Scientist: At the centre of this site on the immunogenic protein MPT70 is a helix leucine, which several side chains of our starting minibinder surround.

Target: MRSFAKLFTVAAAAGCVGLLTAAAPAPVAPVALDHHEEGASKNIVETAQAAGSFKTLLTAAKEAGLAEALSAKDANLTVFAPTDEAFAKLPEGALEGLLKDKEALKSVLLYHVVKGKVKAEDVVGLDGQKVETLSGKKVNVKVKDGVVMLNKSKVVKADVMASNGVIHVIDTVLMPPKGKAKDAK

Starting binder: SEYERYRELFVEDFIEFRKLLKDVKSKKDRRRIKELFRNMRRNGAYNEFMMILLRLQMKKHKDVMEKVFNQ

Predicted complex (target, then binder):
């Protein structure tokens, strides 16, 4: 339950002490020439499959025709990945909408995707701002007490690196706003 | 098309199924849950997304499902 705050705490502590001594001349991997590094070779889809908690997301992506886009070598995407439990929490109207309409499903899934590799540190810098998703609609970023909120969803595990992007695990499905706040503003 | 008809039937049953799983009061409710489950398996069999969402609801309400099917 405290994993989100722990993730930011670990990053801050490591960054404060280590940078003063190790940052100067040597990159963390100065021997890139040796070619023994097999780093994160799994793409976003393979990474989510291996984690085992994203079966609904992956099945939904296949249904919407997005699995290939998420697997593309040059995708360069950030995915806000809801867990299977997050999908189970969808309210009655929202879940039925996804079941009825493949285009609505695709729009919801694209609302979870941002172009570029946006790491948690970058997201913190966007506090109070909106981020444009591949759906064309924007997500509000809020940082409270070390917790990153995307609209009403919490990021519970950040910076899951894939070969073609970054995954941030969220506890609630992001639902794009329906229409605009006409007449209201 | 015929797949859109099956989808509509699945969704109608899914709405009622979720409602009943939240508050099972009687043997009549348990019989209805069984009927809805069977219909949804038939009508949703062609579509993995429908079936995984059904399984998630069954897992979410595991105690109710066990009571309904293990009597």
């Amino acid at each position: 339950m405290r994993s989100f705050a722990k993730l930011f705490t670990v990053a801050a502590a490591a960054g404060c002490v280590g940078l003063l001594t190790a940052a100067a001349p040597a990159p963390v991997a100065p021997v890139a020439l040796d070619h023994h590094e097999e780093g994160a070779s799994k793409n976003i889809v393979e990474t989510a499959q291996a984690a085992g908690s994203f079966k609904t997301l992956l099945t939904a992506a296949k249904e919407a025709g997005l699995a290939e886009a998420l697997s593309a070598k040059d995708a360069n995407l950030t995915v806000f990945a809801p867990t299977d439990e997050a999908f189970a929490k969808l309210p009655e109207g929202a879940l039925e909408g996804l079941l009825k309409d493949k285009e609505a499903l695709k729009s919801v899934l694209l609302y979870h995707v941002v172009k570029g590799k946006v790491k948690a540190e970058d997201v913190v810098g966007l506090d109070g701002q909106k981020v444009e998703t591949l759906s064309g609609k924007k997500v509000n970023v809020k940082v409270k007490d070390g917790v990153v909120m995307l609209n009403k969803s919490k990021v519970v595990k950040a910076d899951v690196m894939a070969s073609n992007g970054v995954i941030h695990v969220i506890d609630t499905v992001l639902m794009p706003p329906k229409g605009k706040a006409k007449d209201a503003k | 098309s015929e797949y859109e008809r099956y989808r509509e039937l699945f969704v109608e049953d899914f709405i009622e199924f979720r409602k009943l799983l939240k508050d099972v009061k009687s043997k009549k409710d348990r019989r209805r849950i069984k009927e809805l489950f069977r219909n949804m398996r038939r009508n949703g069999a062609y579509n993995e997304f429908m079936m995984i969402l059904l399984r998630l609801q069954m897992k979410k309400h595991k105690d109710v499902m066990e009571k309904v099917f293990n009597q």

Colleague: That is the target's Leu99. Every structure here is computed, and every effect comes from comparing predicted interfaces, not from measurement.

Scientist: What does Phe49Glu/Leu56Met, in the binder's third helix, do?

Colleague: It ranks lower, with no reliable pose. Phe49 lies against the target's Thr56, Ala60, Glu63, Leu98, Leu99 and Leu105, while Leu56 meets target Thr56. A carboxylate probably suits that largely nonpolar patch poorly, though the methionine may contribute.

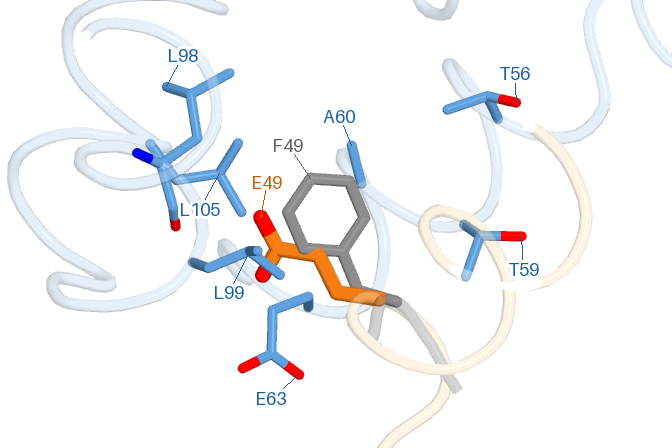
Phe49Glu on the earlier pose near target Ala60, Glu63 and Leu99, with the old side chain gray, the new orange and target residues blue. Here and below, any dashes link polar atoms that lie close in one sampled model; only those that persist from model to model count as bonds in the text.

Scientist: And Val11Ala/Phe14His, in the first helix?

Colleague: This is predicted to impair binding, and the placement becomes uncertain. Both original residues cover target Leu99, and Phe14 also reaches Leu95. Smaller or more polar replacements presumably shield those leucines less well.

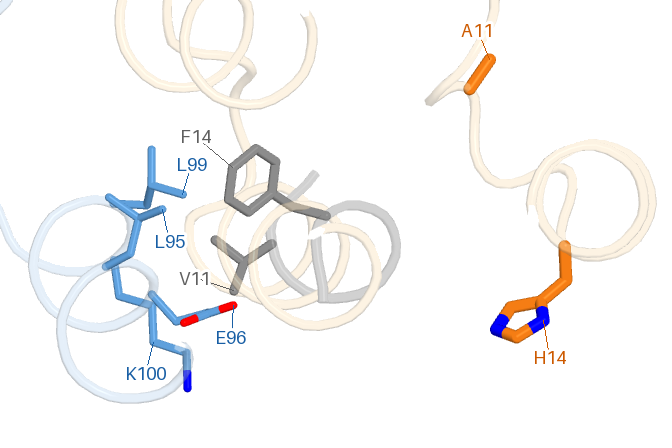
Val11Ala/Phe14His on the earlier pose, with target Leu95, Glu96, Leu99 and Lys100.

Scientist: Further along that helix, Ile15Tyr/Arg18Asp?

Colleague: The candidate ranks lower and has no dependable pose. Ile15 rests on target Glu96, while Arg18 forms a salt bridge with that glutamate and hydrogen-bonds to the target's Leu90 backbone. Aspartate would put a short, negative side chain in acidic surroundings, a plausible cost, but the tyrosine's share is unknown.

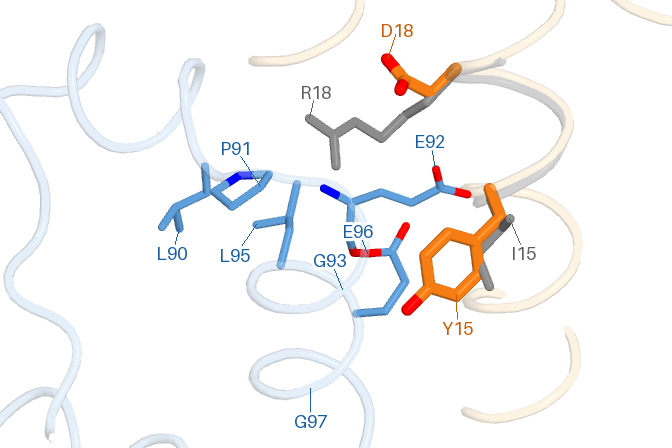
Ile15Tyr/Arg18Asp on the earlier pose, with target Leu90, Glu92 and Glu96.

Scientist: What about Ile52Trp/Arg55Glu, in the third helix?

Colleague: It is predicted to improve binding and becomes the running best. Ile52 touches the target's Lys55, Thr56 and Thr59. Tryptophan trades Thr59 for Asp84 and adds a hydrogen bond to Thr56, which isoleucine's side chain cannot make. Binder position 55 has no lasting contact either way, although glutamate might suit the nearby target lysine.

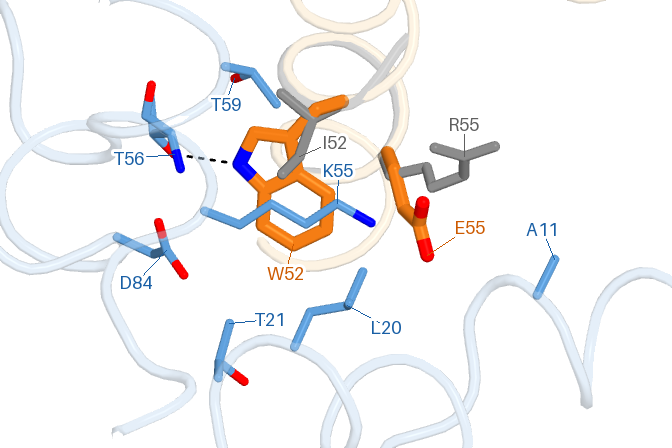
Ile52Trp/Arg55Glu, with the old binder laid onto the new pose beside target Lys55, Thr56, Thr59 and Asp84.

Scientist: Then Lys19Arg/Lys67Arg, in the first and fourth helices?

Colleague: That ranks lower. Neither position holds a steady contact before or after, so the contacts offer no explanation.

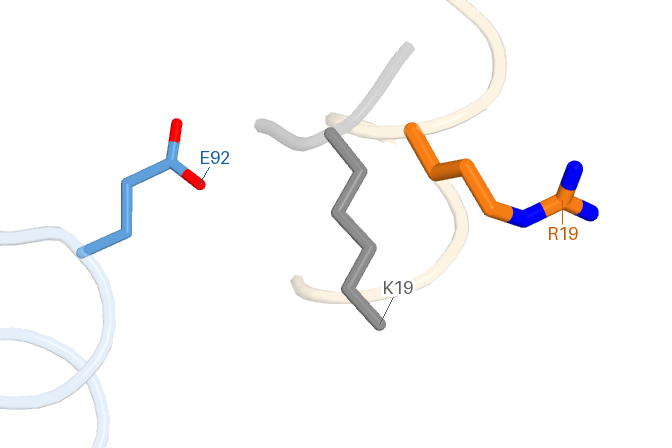
Lys19Arg near target Glu92.

Scientist: How does Val11Ile/Trp52Phe fare?

Colleague: It is predicted to destabilize the complex greatly, leaving no clear pose. Phenylalanine cannot supply Trp52's hydrogen bond to target Thr56, and isoleucine adds bulk against target Leu99 and Lys100. Either could matter.

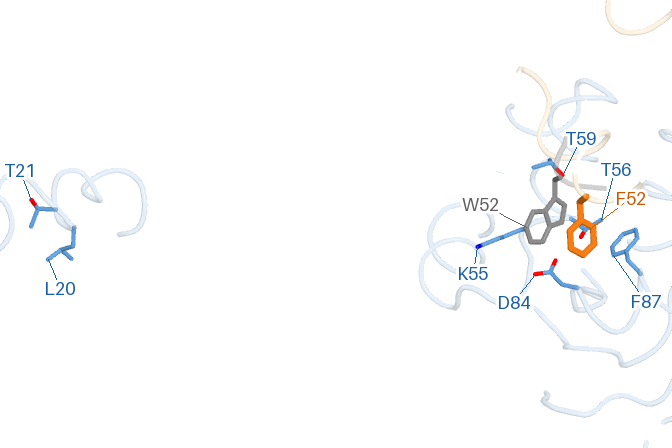
Trp52Phe with target Lys55, Thr56, Thr59 and Asp84.

Scientist: And Arg7Trp/Trp52Asp, in the first and third helices?

Colleague: It ranks far higher and takes over as the running best. Arg7 pairs with target Glu63 but sits near the like-charged Lys102. Tryptophan gives up that salt bridge, keeps a hydrogen bond to the target's Leu99 backbone, and lies against Glu63, Leu99 and Asp101. Asp52 hydrogen-bonds to target Thr59 in place of Thr56. The pose shifts too, bringing binder Glu55 into a salt bridge with target Lys55. Less repulsion and better packing may both help, but neither mutation can take sole credit.

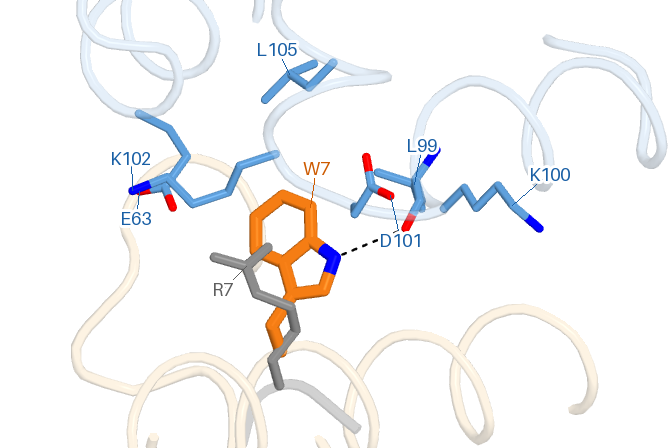
Arg7Trp with target Glu63, Leu99, Asp101 and Lys102.

Scientist: What happens with Trp7Arg/Arg41Met, the latter in the second helix?

Colleague: Binding is predicted to be impaired. Arginine regains the bridge to target Glu63, but also the closeness to Lys102. The pose moves, and binder Arg18, Gln57 and Lys60 lose hydrogen bonds to the target backbone. Position 41 has no steady contact in either form, which suggests that tryptophan is the better fit at 7.

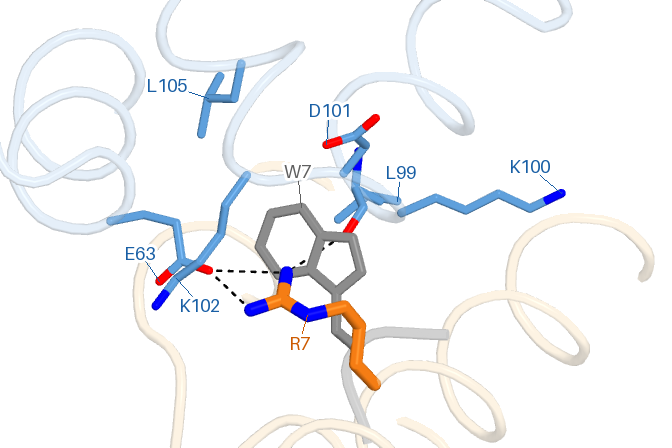
Trp7Arg with target Glu63, Leu99, Lys100 and Lys102.

Scientist: And Glu8Asp/Lys59Phe, in the first and third helices?

Colleague: The pair is predicted to stabilize the complex, so it becomes the running best. Neither original residue has a steady contact. Asp8 just grazes target Lys100 and Phe59 brushes target Gly15, too little to explain the gain.

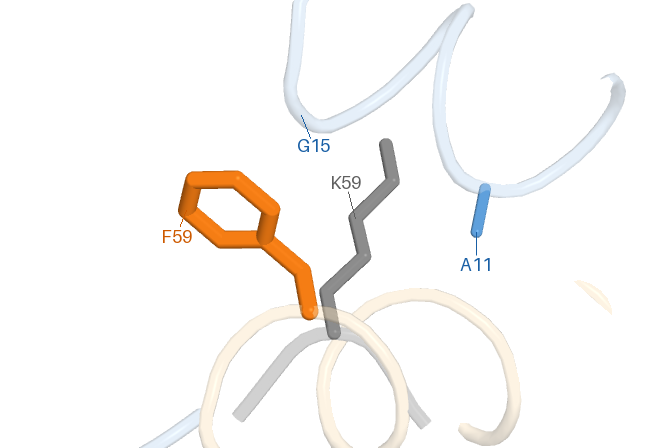
Lys59Phe with target Ala11 and Gly15.

Scientist: What of Phe49Met/Phe69Ala?

Colleague: It ranks far lower, without a trustworthy pose. Phe49 spans the patch from target Thr56 to Leu105, and Phe69, in the fourth helix, meets target Phe4. Flexible methionine may fill the patch less well than a flat ring, and alanine removes most of the other side chain.

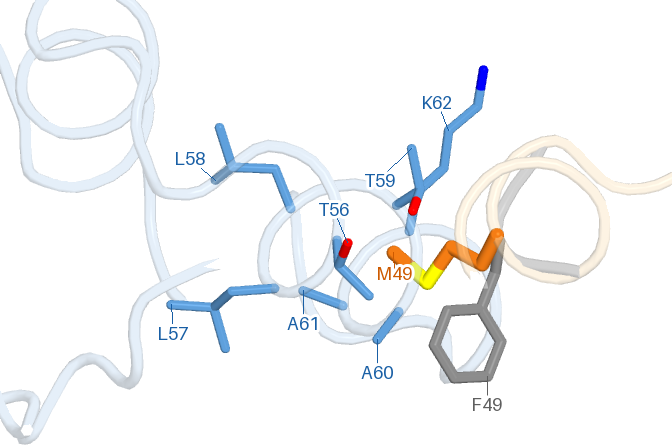
Phe49Met on the earlier pose, with target Thr56, Thr59 and Ala60.

Scientist: How about Asp52Trp/Leu56Ile?

Colleague: This is predicted to impair binding severely, and no pose is convincing. Asp52 by now has a salt bridge to target Lys55 as well as its hydrogen bond to Thr59, and tryptophan removes the charge. Isoleucine's branching could also disturb Leu56's fit against target Thr56, Asp84 and Ala88.

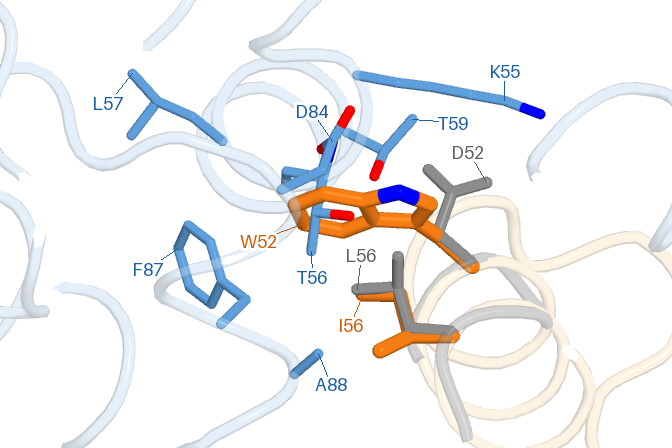
Asp52Trp/Leu56Ile on the earlier pose, with target Lys55, Thr59, Asp84 and Ala88.

Scientist: And Val11Ile/Asp52Trp?

Colleague: It too ranks far lower, its placement unresolved. The same carboxylate is lost, while position 11 gains bulk beside target Leu99. Both candidates with Ile11 fare badly, but both also alter position 52.

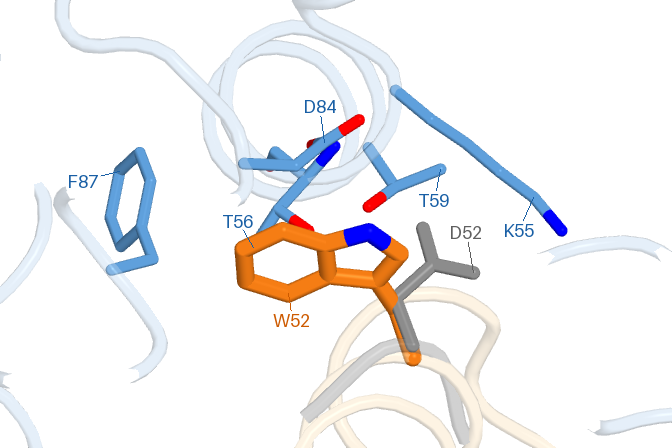
Asp52Trp on the earlier pose, with target Lys55, Thr56 and Thr59.

Scientist: What about Lys19Arg/Asp52Trp?

Colleague: The complex is predicted to be greatly destabilized, with no settled pose. Lys19 now touches target Glu92, and arginine preserves its charge, so losing Asp52 is the likelier cause. Still, Lys19Arg also appears in an earlier lower-ranking pair.

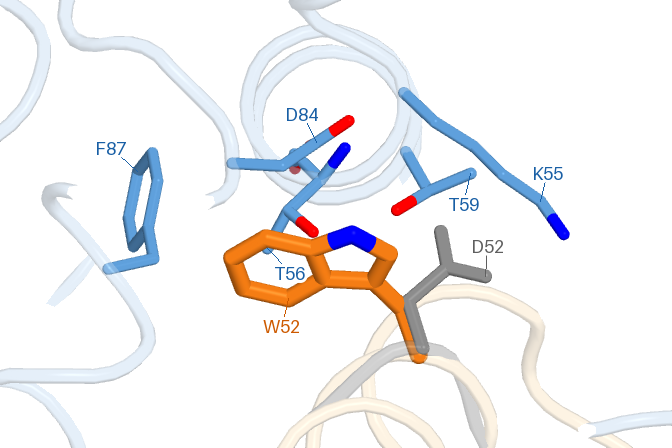
Asp52Trp on the earlier pose, near target Lys55, Thr59 and Asp84.

Scientist: And Arg18Tyr/Arg41Glu?

Colleague: It ranks about level, and the running best stays. Tyrosine keeps Arg18's hydrogen bond to the target's Leu90 backbone and its contact with Leu95, while packing against Glu92 replaces a salt bridge to it. Position 41 goes from grazing target Leu7 to resting on Phe4. Positive charge at 18 therefore seems dispensable.

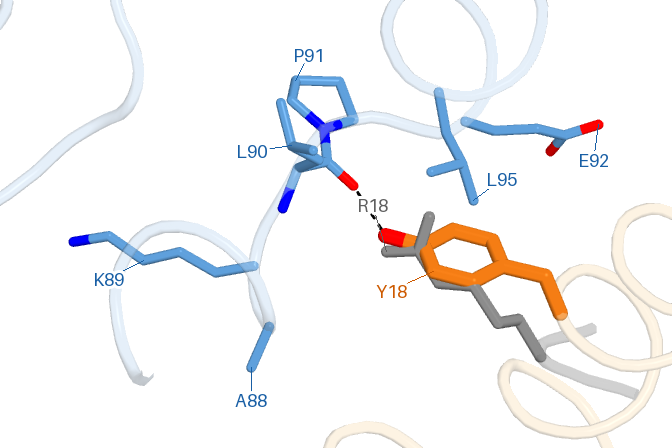
Arg18Tyr with target Leu90, Glu92 and Leu95.

Scientist: What does Ser26Thr/Asp52Trp do?

Colleague: It ranks far lower and lacks a credible pose. Ser26 sits in a loop with no steady target contact, so this points most clearly to position 52. Tryptophan belongs to an improvement earlier, but the shifted pose apparently favors a small acid there.

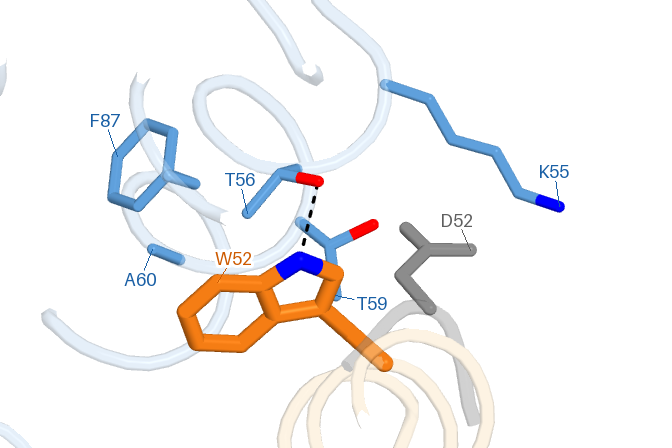
Asp52Trp on the earlier pose, beside target Lys55, Thr56, Thr59 and Ala60.

Scientist: Which design comes out best overall?

Colleague: The one carrying Arg7Trp/Glu8Asp/Ile52Asp/Arg55Glu/Lys59Phe. It ranks far higher than the start, with a confidently predicted interface.

Final binder: SEYERYWDLFVEDFIEFRKLLKDVKSKKDRRRIKELFRNMRRNGAYNEFMMDLLELQMFKHKDVMEKVFNQ

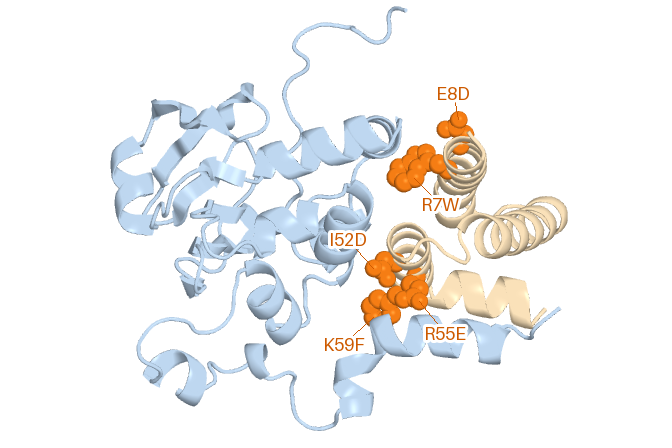
The final complex, with the target pale blue, the binder pale orange and side chains that differ from the start as orange spheres.

Scientist: So what does this target want from a binder?

Colleague: The predictions favor nonpolar cover for the target's Leu95, Leu99 and Leu105, supplied by binder Trp7, Val11, Phe14, Phe49 and Leu53. Around that, they favor acids at binder positions 52 and 55 facing target Lys55, and a long hydrogen-bond donor at 18, arginine or tyrosine, reaching the target's Leu90 backbone. They disfavor arginine at 7, aspartate at 18, shrinking the nonpolar side chains, replacing Phe49, and tryptophan at 52 in the final pose. Since the mutations come in pairs, each single-position preference remains an inference.